# A minibinder on the surface of a DUF177 protein

The surface this binder covered, on a DUF177 domain-containing protein from Thermodesulfobacteriota, centered on a helix carrying glutamates and leucines. To one side lay a hydrophobic loop, and to the other were strands and a further helix that mixed aromatic and charged side chains.

Target sequence: MKQMPVQNADKKNIMLIETHVQVADIPEEGLFLNFEELAGLIGDLDEFSSVSHASGRLELHKSGAEVQISGWVRGKMNLSCDRCLASFAFPVDASFFYLLKPSKEFHREIEPDHEVTGDEIHVYWYEDGLIRAEELFREQILLQLPMRVLCREDCRGLCAGCGADLNREECRCQEVVNHGPFSALAGLKTIQN

Starting binder, 63 residues: SLYKRVKKIKGTPKQLVKKYGGDKEGIRYIIKINRLLAKYSKIPERKKEKEDAARKLEKILKQ

A model of the two together, with the target as the first chain:
């Protein structure tokens, strides 16, 4: 197997090249793709969220110009807690189905009162005869993002005064206040245990 | 638990507000997801669709 020198420097970079499927190349019996590591293809989800390890599968079946895709993705995201800012792993486990049609000529955003039916909740579009597998996986992973990103349900967060992680240690703001010569003024109830 | 049952986020801003009953936290979540989907889409029509949905929901959230 002869390969370009630059692409062989990093396996993750090479994997980023292999996510596009030409619709014309989908065999009559279907196309079955396994992805052992999706993190290099998906990368960051936002400033504080990323995929740390994920694998997935797509099964593509063409009927005329329409493509049915069944798939799954499993792995973990790295998320930052909304309260204590700690990095933690969050599981990804999704199975999904798409019906893809060639690029549409109408634009539903122009007429929002027609945005609707159950039939359209599974419809997606492809353009230029190309299906971008990483967009499908990224969408499914993003849909796994929790509404509240907490490392644990009872996370106590950070102390506003000293920045202590209240899940791991006690706040130290009161020790500093109680020790200073301003204890008469500062002692006015910064105790919020 | 709730996140495991969340369907694909679709619908007009009015439909989404009715579905969630005016829950501002839920509306902010839908805005976040739509903006992330728009950020990474390479399909111009889908990118615009998600940006428009997020913008309309932000207007409703301010009322």
């Amino acid at each position: 197997m002869k390969q370009m020198p630059v692409q062989n420097a990093d396996k993750k970079n090479i994997m980023l090249i292999e996510t596009h499927v030409q619709v014309a190349d989908i065999p009559e019996e279907g196309l079955f793709l396994n992805f052992e590591e999706l993190a290099g293809l998906i990368g960051d989800l936002d400033e504080f969220s990323s995929v740390s390890h994920a694998s997935g599968r797509l099964e593509l079946h063409k009927s005329g110009a329409e493509v049915q895709i069944s798939g799954w993705v499993r792995g973990k995201m790295n998320l930052s807690c909304d309260r204590c800012l700690a990095s933690f792993a969050f599981p990804v486990d999704a199975s999904f189905f798409y019906l893809l049609k060639p690029s549409k000529e109408f634009h539903r955003e122009i007429e929002p009162d027609h945005e609707v039916t159950g039939d359209e909740i599974h419809v997606y579009w492809y353009e230029d005869g190309l299906i971008r597998a990483e967009e499908l996986f990224r969408e499914q992973i993003l849909l796994q993002l929790p509404m509240r990103v907490l490392c644990r349900e009872d996370c106590r967060g950070l102390c506003a005064g000293c920045g202590a992680d209240l899940n791991r240690e006690e706040c130290r703001c009161q020790e500093v206040v109680n020790h200073g010569p301003f204890s008469a003024l500062a002692g006015l109830k910064t105790i919020q245990n | 638990s709730l996140y495991k049952r969340v369907k694909k986020i679709k619908g007009t801003p009015k439909q989404l507000v009715k579905k969630y009953g005016g829950d501002k936290e839920g509306i902010r979540y839908i805005i976040k997801i739509n903006r992330l989907l728009a950020k990474y889409s390479k399909i111009p029509e889908r990118k615009k669709e998600k940006e428009d949905a997020a913008r309309k929901l932000e207007k409703i959230l301010k009322q």

All structures and binding outcomes here were computed, not measured. A script made each variant by editing the best design so far, which I call the template.

## Helix 4 and the loop leading into it

The first edit, Glu45 to Phe in binder helix 4, was predicted to be favorable. The starting design could not be placed reliably on the target, but Phe45 now settled against target Ser103, Phe106, Trp125 and Glu127, with a backbone hydrogen bond to Glu127. A ring presumably suited this aromatic patch better than a carboxylate beside another acid. This variant became the template.

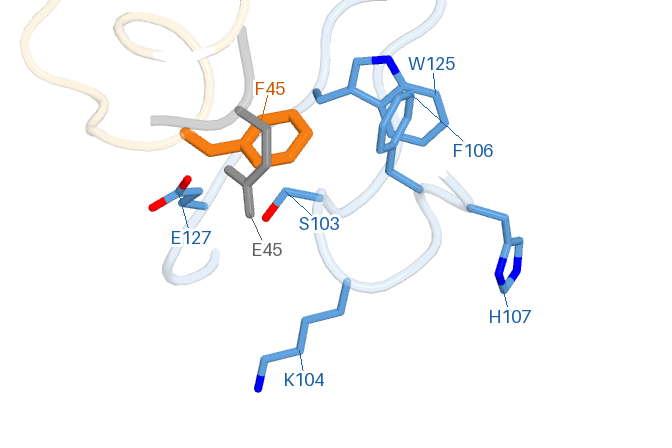
Glu45 to Phe near target Ser103, Phe106, Trp125 and Glu127, with the old side chain gray, the new one orange and target residues blue. In every panel, a dashed line is a polar contact in that particular model; the text follows the consensus of the predictions, so the two can differ.

The predicted effect of Thr12 to Ile with Lys42 to Glu, both in binder loops, was a large improvement. Glu42 kept the backbone hydrogen bond to target Glu135 and added a salt bridge to target Arg132, whereas Ile12 found no lasting partner. The binder also shifted, bringing its Pro13, Gln15 and Leu16 onto target Leu143. Charge reversal beside an arginine was the likelier explanation, though neither edit was tried alone. Both were carried forward.

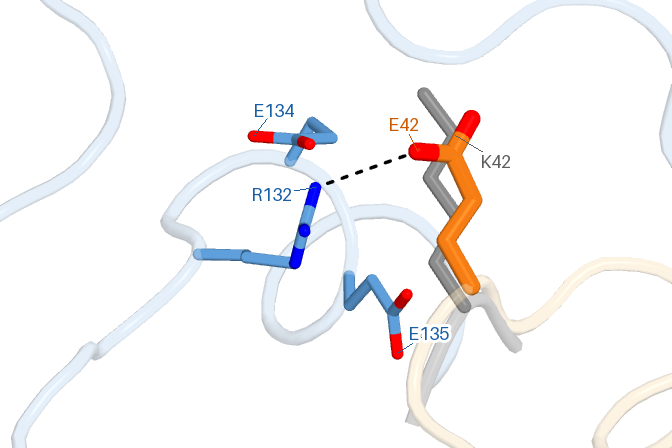
Lys42 to Glu, with target Arg132, Glu134 and Glu135.

## Helix 3 and the hydrophobic patch

A variant combining Tyr29 to Phe in helix 3 with Ser41 to Lys in the following loop was predicted to bind worse than the template, and was dropped. Tyr29 had hydrogen-bonded to the backbone of target Leu145 and Pro146 while resting on target Met147; Phe29 simply lay against those residues. Lys41 lost the serine's hydrogen bond to target Glu135, and binder Ile43 came away from target Arg132 and Glu135. Either edit could have been responsible.

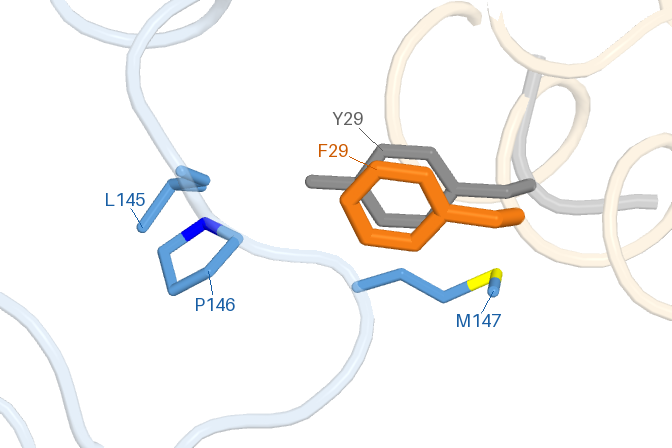
Tyr29 to Phe, with target Leu145, Pro146 and Met147.

With Tyr29 to Val and, in helix 4, Glu49 to Trp, the modelled interaction was greatly weakened. Val29 reached only target Met147, and Trp49 traded a hydrogen bond to target Trp125 for contact with target Phe106. The binder moved, stripping its Ile43 of packing and putting its Glu42 near the like charge of target Glu135. Valine may have been too short or tryptophan too bulky, and neither was kept.

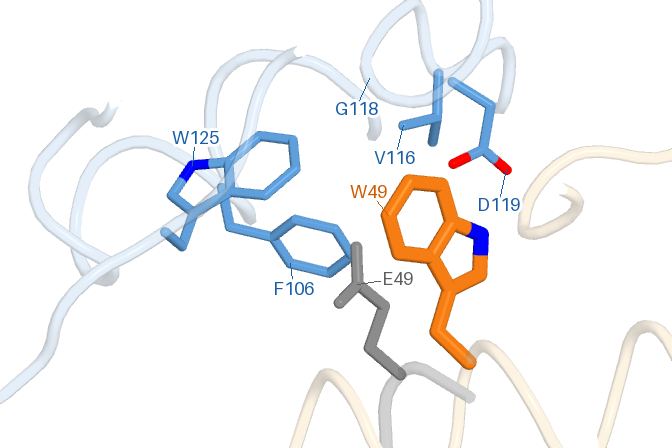
Glu49 to Trp, with target residues including Phe106 and Trp125.

Tyr29 to Phe was then assessed alone, and the computed verdict was inconsequential, leaving the template unchanged. The ring covered target Leu145, Pro146 and Met147, so the hydroxyl's hydrogen bonds seemed dispensable. That pointed to Ser41 to Lys as the cause of the loss when the two were paired.

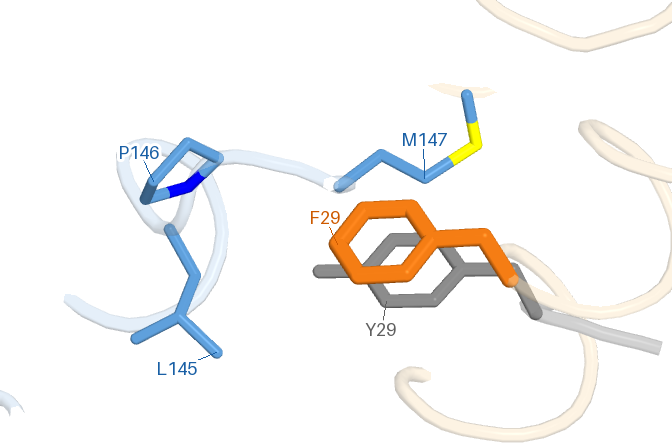
Tyr29 to Phe as a single edit, beside target Leu145, Pro146 and Met147.

Ile33 to Leu with Leu36 to Phe, both in helix 3, came out strongly unfavorable in the prediction and was discarded. Ile33 had only grazed target Leu142 and Leu145, while Leu33 rested properly on Leu142. Phe36 met target Asp46 and Leu142 just as leucine had. Binder Gln15 left target Leu143, but it had also done so harmlessly in the previous variant. The contacts did not explain this result.

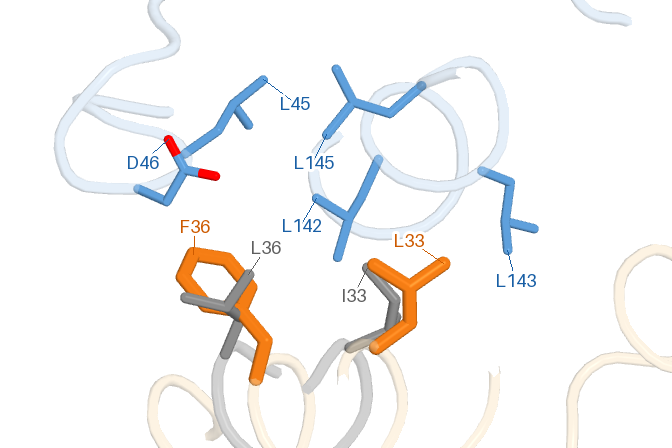
Leu36 to Phe and Ile33 to Leu, with target residues including Asp46, Leu142 and Leu145.

Judged against the template, Tyr29 to Pro with Phe45 to Tyr gave a large reduction in predicted binding. Pro29 retained only target Met147, which binder Glu25 no longer touched. Tyr45 stayed on target Trp125, hydrogen-bonded to its backbone and reached target His107, but gave up target Ser103, Phe106 and Glu127. Proline, lacking an amide hydrogen, may have disturbed helix 3, although the repositioned ring could also have contributed. Neither edit survived.

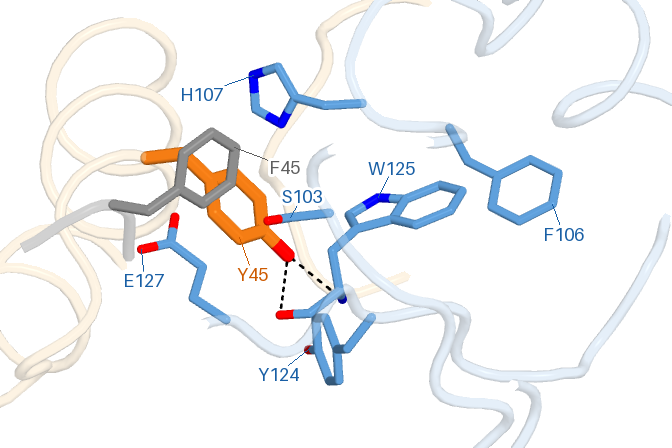
Phe45 to Tyr, with target Ser103, Phe106, His107, Trp125 and Glu127.

The form carrying Leu16 to Phe in helix 2 and Leu37 to His in helix 3 was expected to bind less well than the template, and was set aside. Phe16 still met target Leu143, and His37 still met target Glu139 and Leu142. Despite new hydrogen bonds from binder Arg46, binder Leu36 lost target Leu142 and binder Glu42 lost its backbone bond to target Glu135. A polar imidazole may have fitted poorly against leucine, but its effect could not be separated from the added bulk of Phe16.

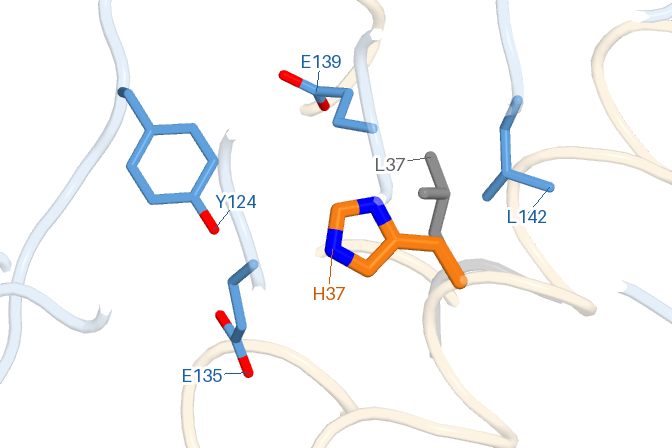
Leu37 to His, with target Tyr124, Glu135, Glu139 and Leu142.

## Around the target's charged helix

In the variant with Ile12 to Val and Phe45 to Glu, the predicted interaction was weakened, so the template stood. Binder position 12 had no stable contact either way. Glu45 touched target Phe106, but lost the rest of the ring's packing and sat near the negative charge of target Glu127. This largely mirrored the first variant, making the reversion the probable cause.

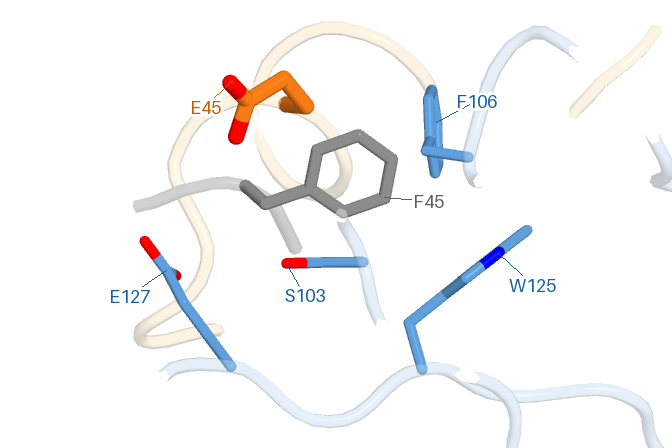
Phe45 to Glu, with target Ser103, Phe106, Trp125 and Glu127.

For Ser41 to Lys with Lys50 to Tyr, the latter in helix 4, the computed verdict was severely detrimental. Lys41 abandoned target Glu135 for target Tyr124 and a salt bridge with target Glu139, while Tyr50 offered Glu139 a hydrogen bond in place of the former salt bridge. The binder shifted, and its Ile43 again left target Arg132 and Glu135. The new ion pair apparently could not pay for these losses, and both edits were dropped.

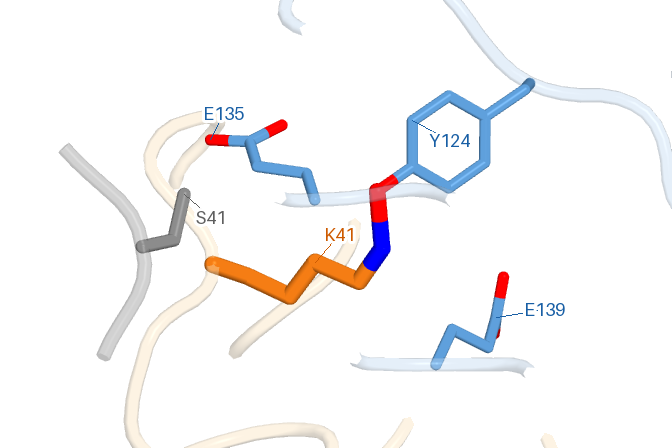
Ser41 to Lys, with target Tyr124, Glu135 and Glu139.

Tyr20 to Trp in helix 2, together with Ile43 to His in the loop, was modelled as highly unfavorable and was not retained. Trp20 leaned on target Met147 as tyrosine had. Ile43 had spanned target Glu127, Arg132 and Glu135, but His43 held only Glu127. That suggested a need for a nonpolar side chain along the carbon stems of those charged residues, though a cost from tryptophan was not excluded.

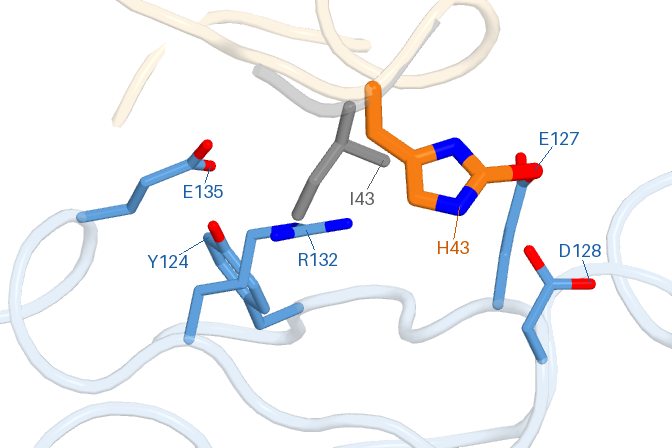
Ile43 to His, with target residues including Glu127, Arg132 and Glu135.

The effect of Glu25 to Asn in helix 3 with Ser41 to Glu was a reduction in expected binding, and the template stayed. The shorter Asn25 scarcely reached target Met147, on which the glutamate had rested. Glu41 replaced a hydrogen bond to target Glu135 with a like charge, and binder Glu42 and Ile43 lost their hold on that residue too. Both lysine and glutamate at position 41 had now accompanied a loosened loop, so serine's small size and hydroxyl probably mattered.

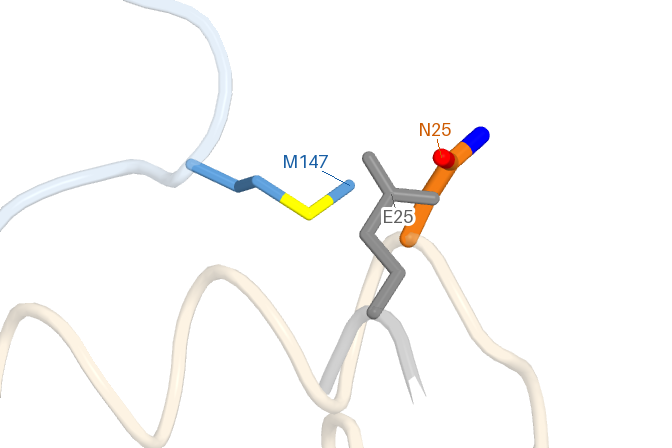
Glu25 to Asn, with target Met147.

The form with Tyr29 to Phe and Ile43 to Phe performed better than the template in the prediction. Phe29 again exchanged hydrogen bonds for packing on the target's hydrophobic loop. Phe43 kept target Arg132 and Glu135 and swapped target Glu127 for Leu130, a more natural partner for a nonpolar ring. Next door, binder Glu42 gained packing and a hydrogen bond with target His20. Since Tyr29 to Phe alone had been neutral, Phe43 most likely supplied the gain. Both edits entered the template.

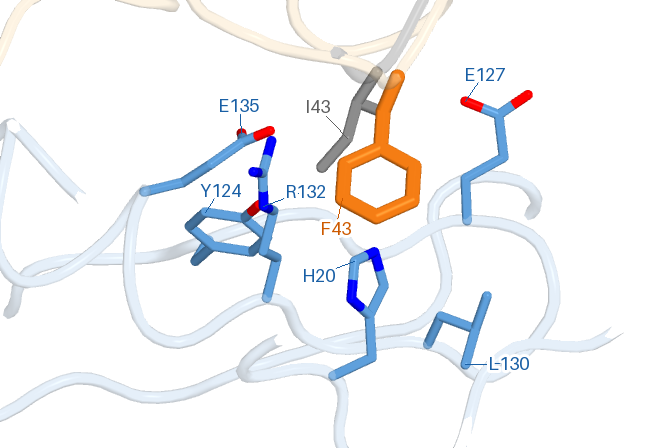
Ile43 to Phe, with target His20, Glu127, Leu130, Arg132 and Glu135.

## The rim near helix 2

With Pro13 to Tyr, in the loop before helix 2, the modelled interaction was weakened. Tyr13 kept proline's contact with target Leu143, added target His122 and hydrogen-bonded to target Glu139. However, binder Lys50 lost its salt bridge to that glutamate, and binder Glu42 lost its packing on target His20 and its backbone bond to target Glu135. Tyrosine may have competed for a partner already well served, so the extra contacts brought no net gain. Proline stayed.

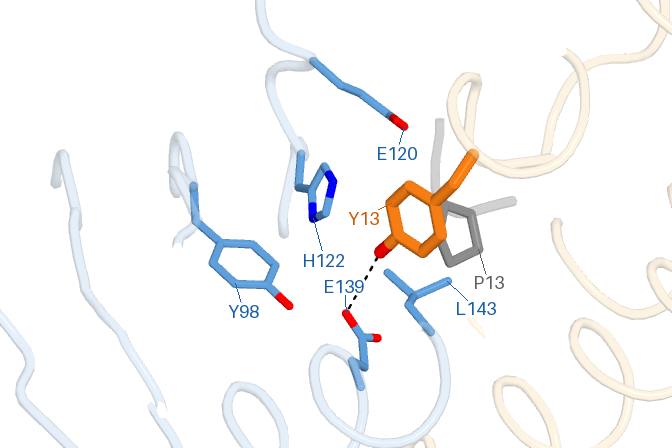
Pro13 to Tyr, with target residues including His122, Glu139 and Leu143.

Lys18 to Gln in helix 2 was judged inconsequential for predicted binding and was not adopted. The lysine had only brushed target Glu120, and glutamine made no persistent contact, as one might expect of a peripheral position. Binder Lys14 picked up target His122 without evident benefit.

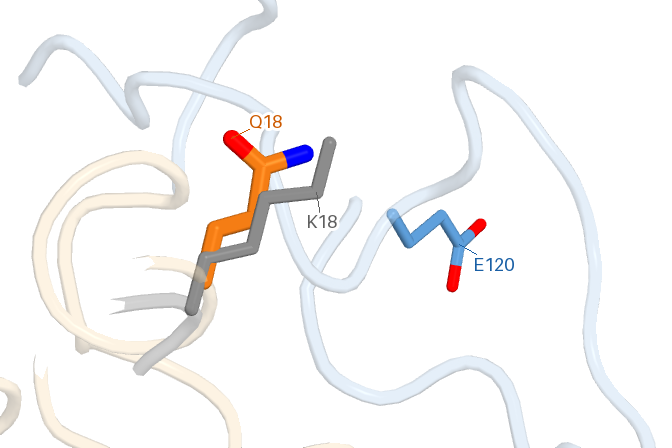
Lys18 to Gln, with target Glu120.

## The interface as a whole

The best design carried Thr12 to Ile, Tyr29 to Phe, Lys42 to Glu, Ile43 to Phe and Glu45 to Phe. It was predicted to bind far better than the start, with a confidently modelled interface.

Final binder: SLYKRVKKIKGIPKQLVKKYGGDKEGIRFIIKINRLLAKYSEFPFRKKEKEDAARKLEKILKQ

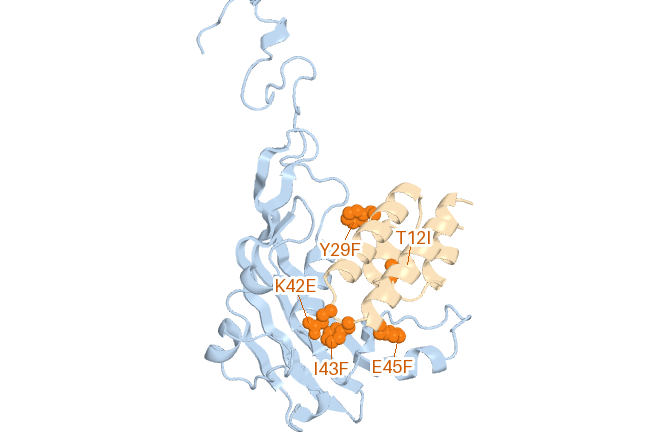
The final complex, with the target pale blue, the binder pale orange and side chains that differ from the start as orange spheres.

The predictions favored an interface anchored by binder positions 41 to 45. They preferred a small hydrogen-bonding serine at 41 for target Glu135, an acid at 42 for target Arg132 and His20, phenylalanine at 43 toward target Leu130, and phenylalanine at 45 against target Phe106 and Trp125. Around this anchor, binder Arg46 and Lys50 paired with the glutamates of the target helix, and binder Lys32 with target Asp46. Binder Pro13, Leu16, Leu36 and Leu37 covered target Leu142 and Leu143, while either tyrosine or phenylalanine at 29 served the target's Leu145 to Met147 loop.

The predictions disfavored an acid at binder position 45 and tyrosine at 13. On the weaker evidence of paired edits, they also argued against long charged side chains at 41, histidine at 37 or 43, valine or proline at 29, and leucine at 33 combined with phenylalanine at 36. New contacts generally did not help when they came at the cost of the binder loop's hold on target Arg132 and Glu135.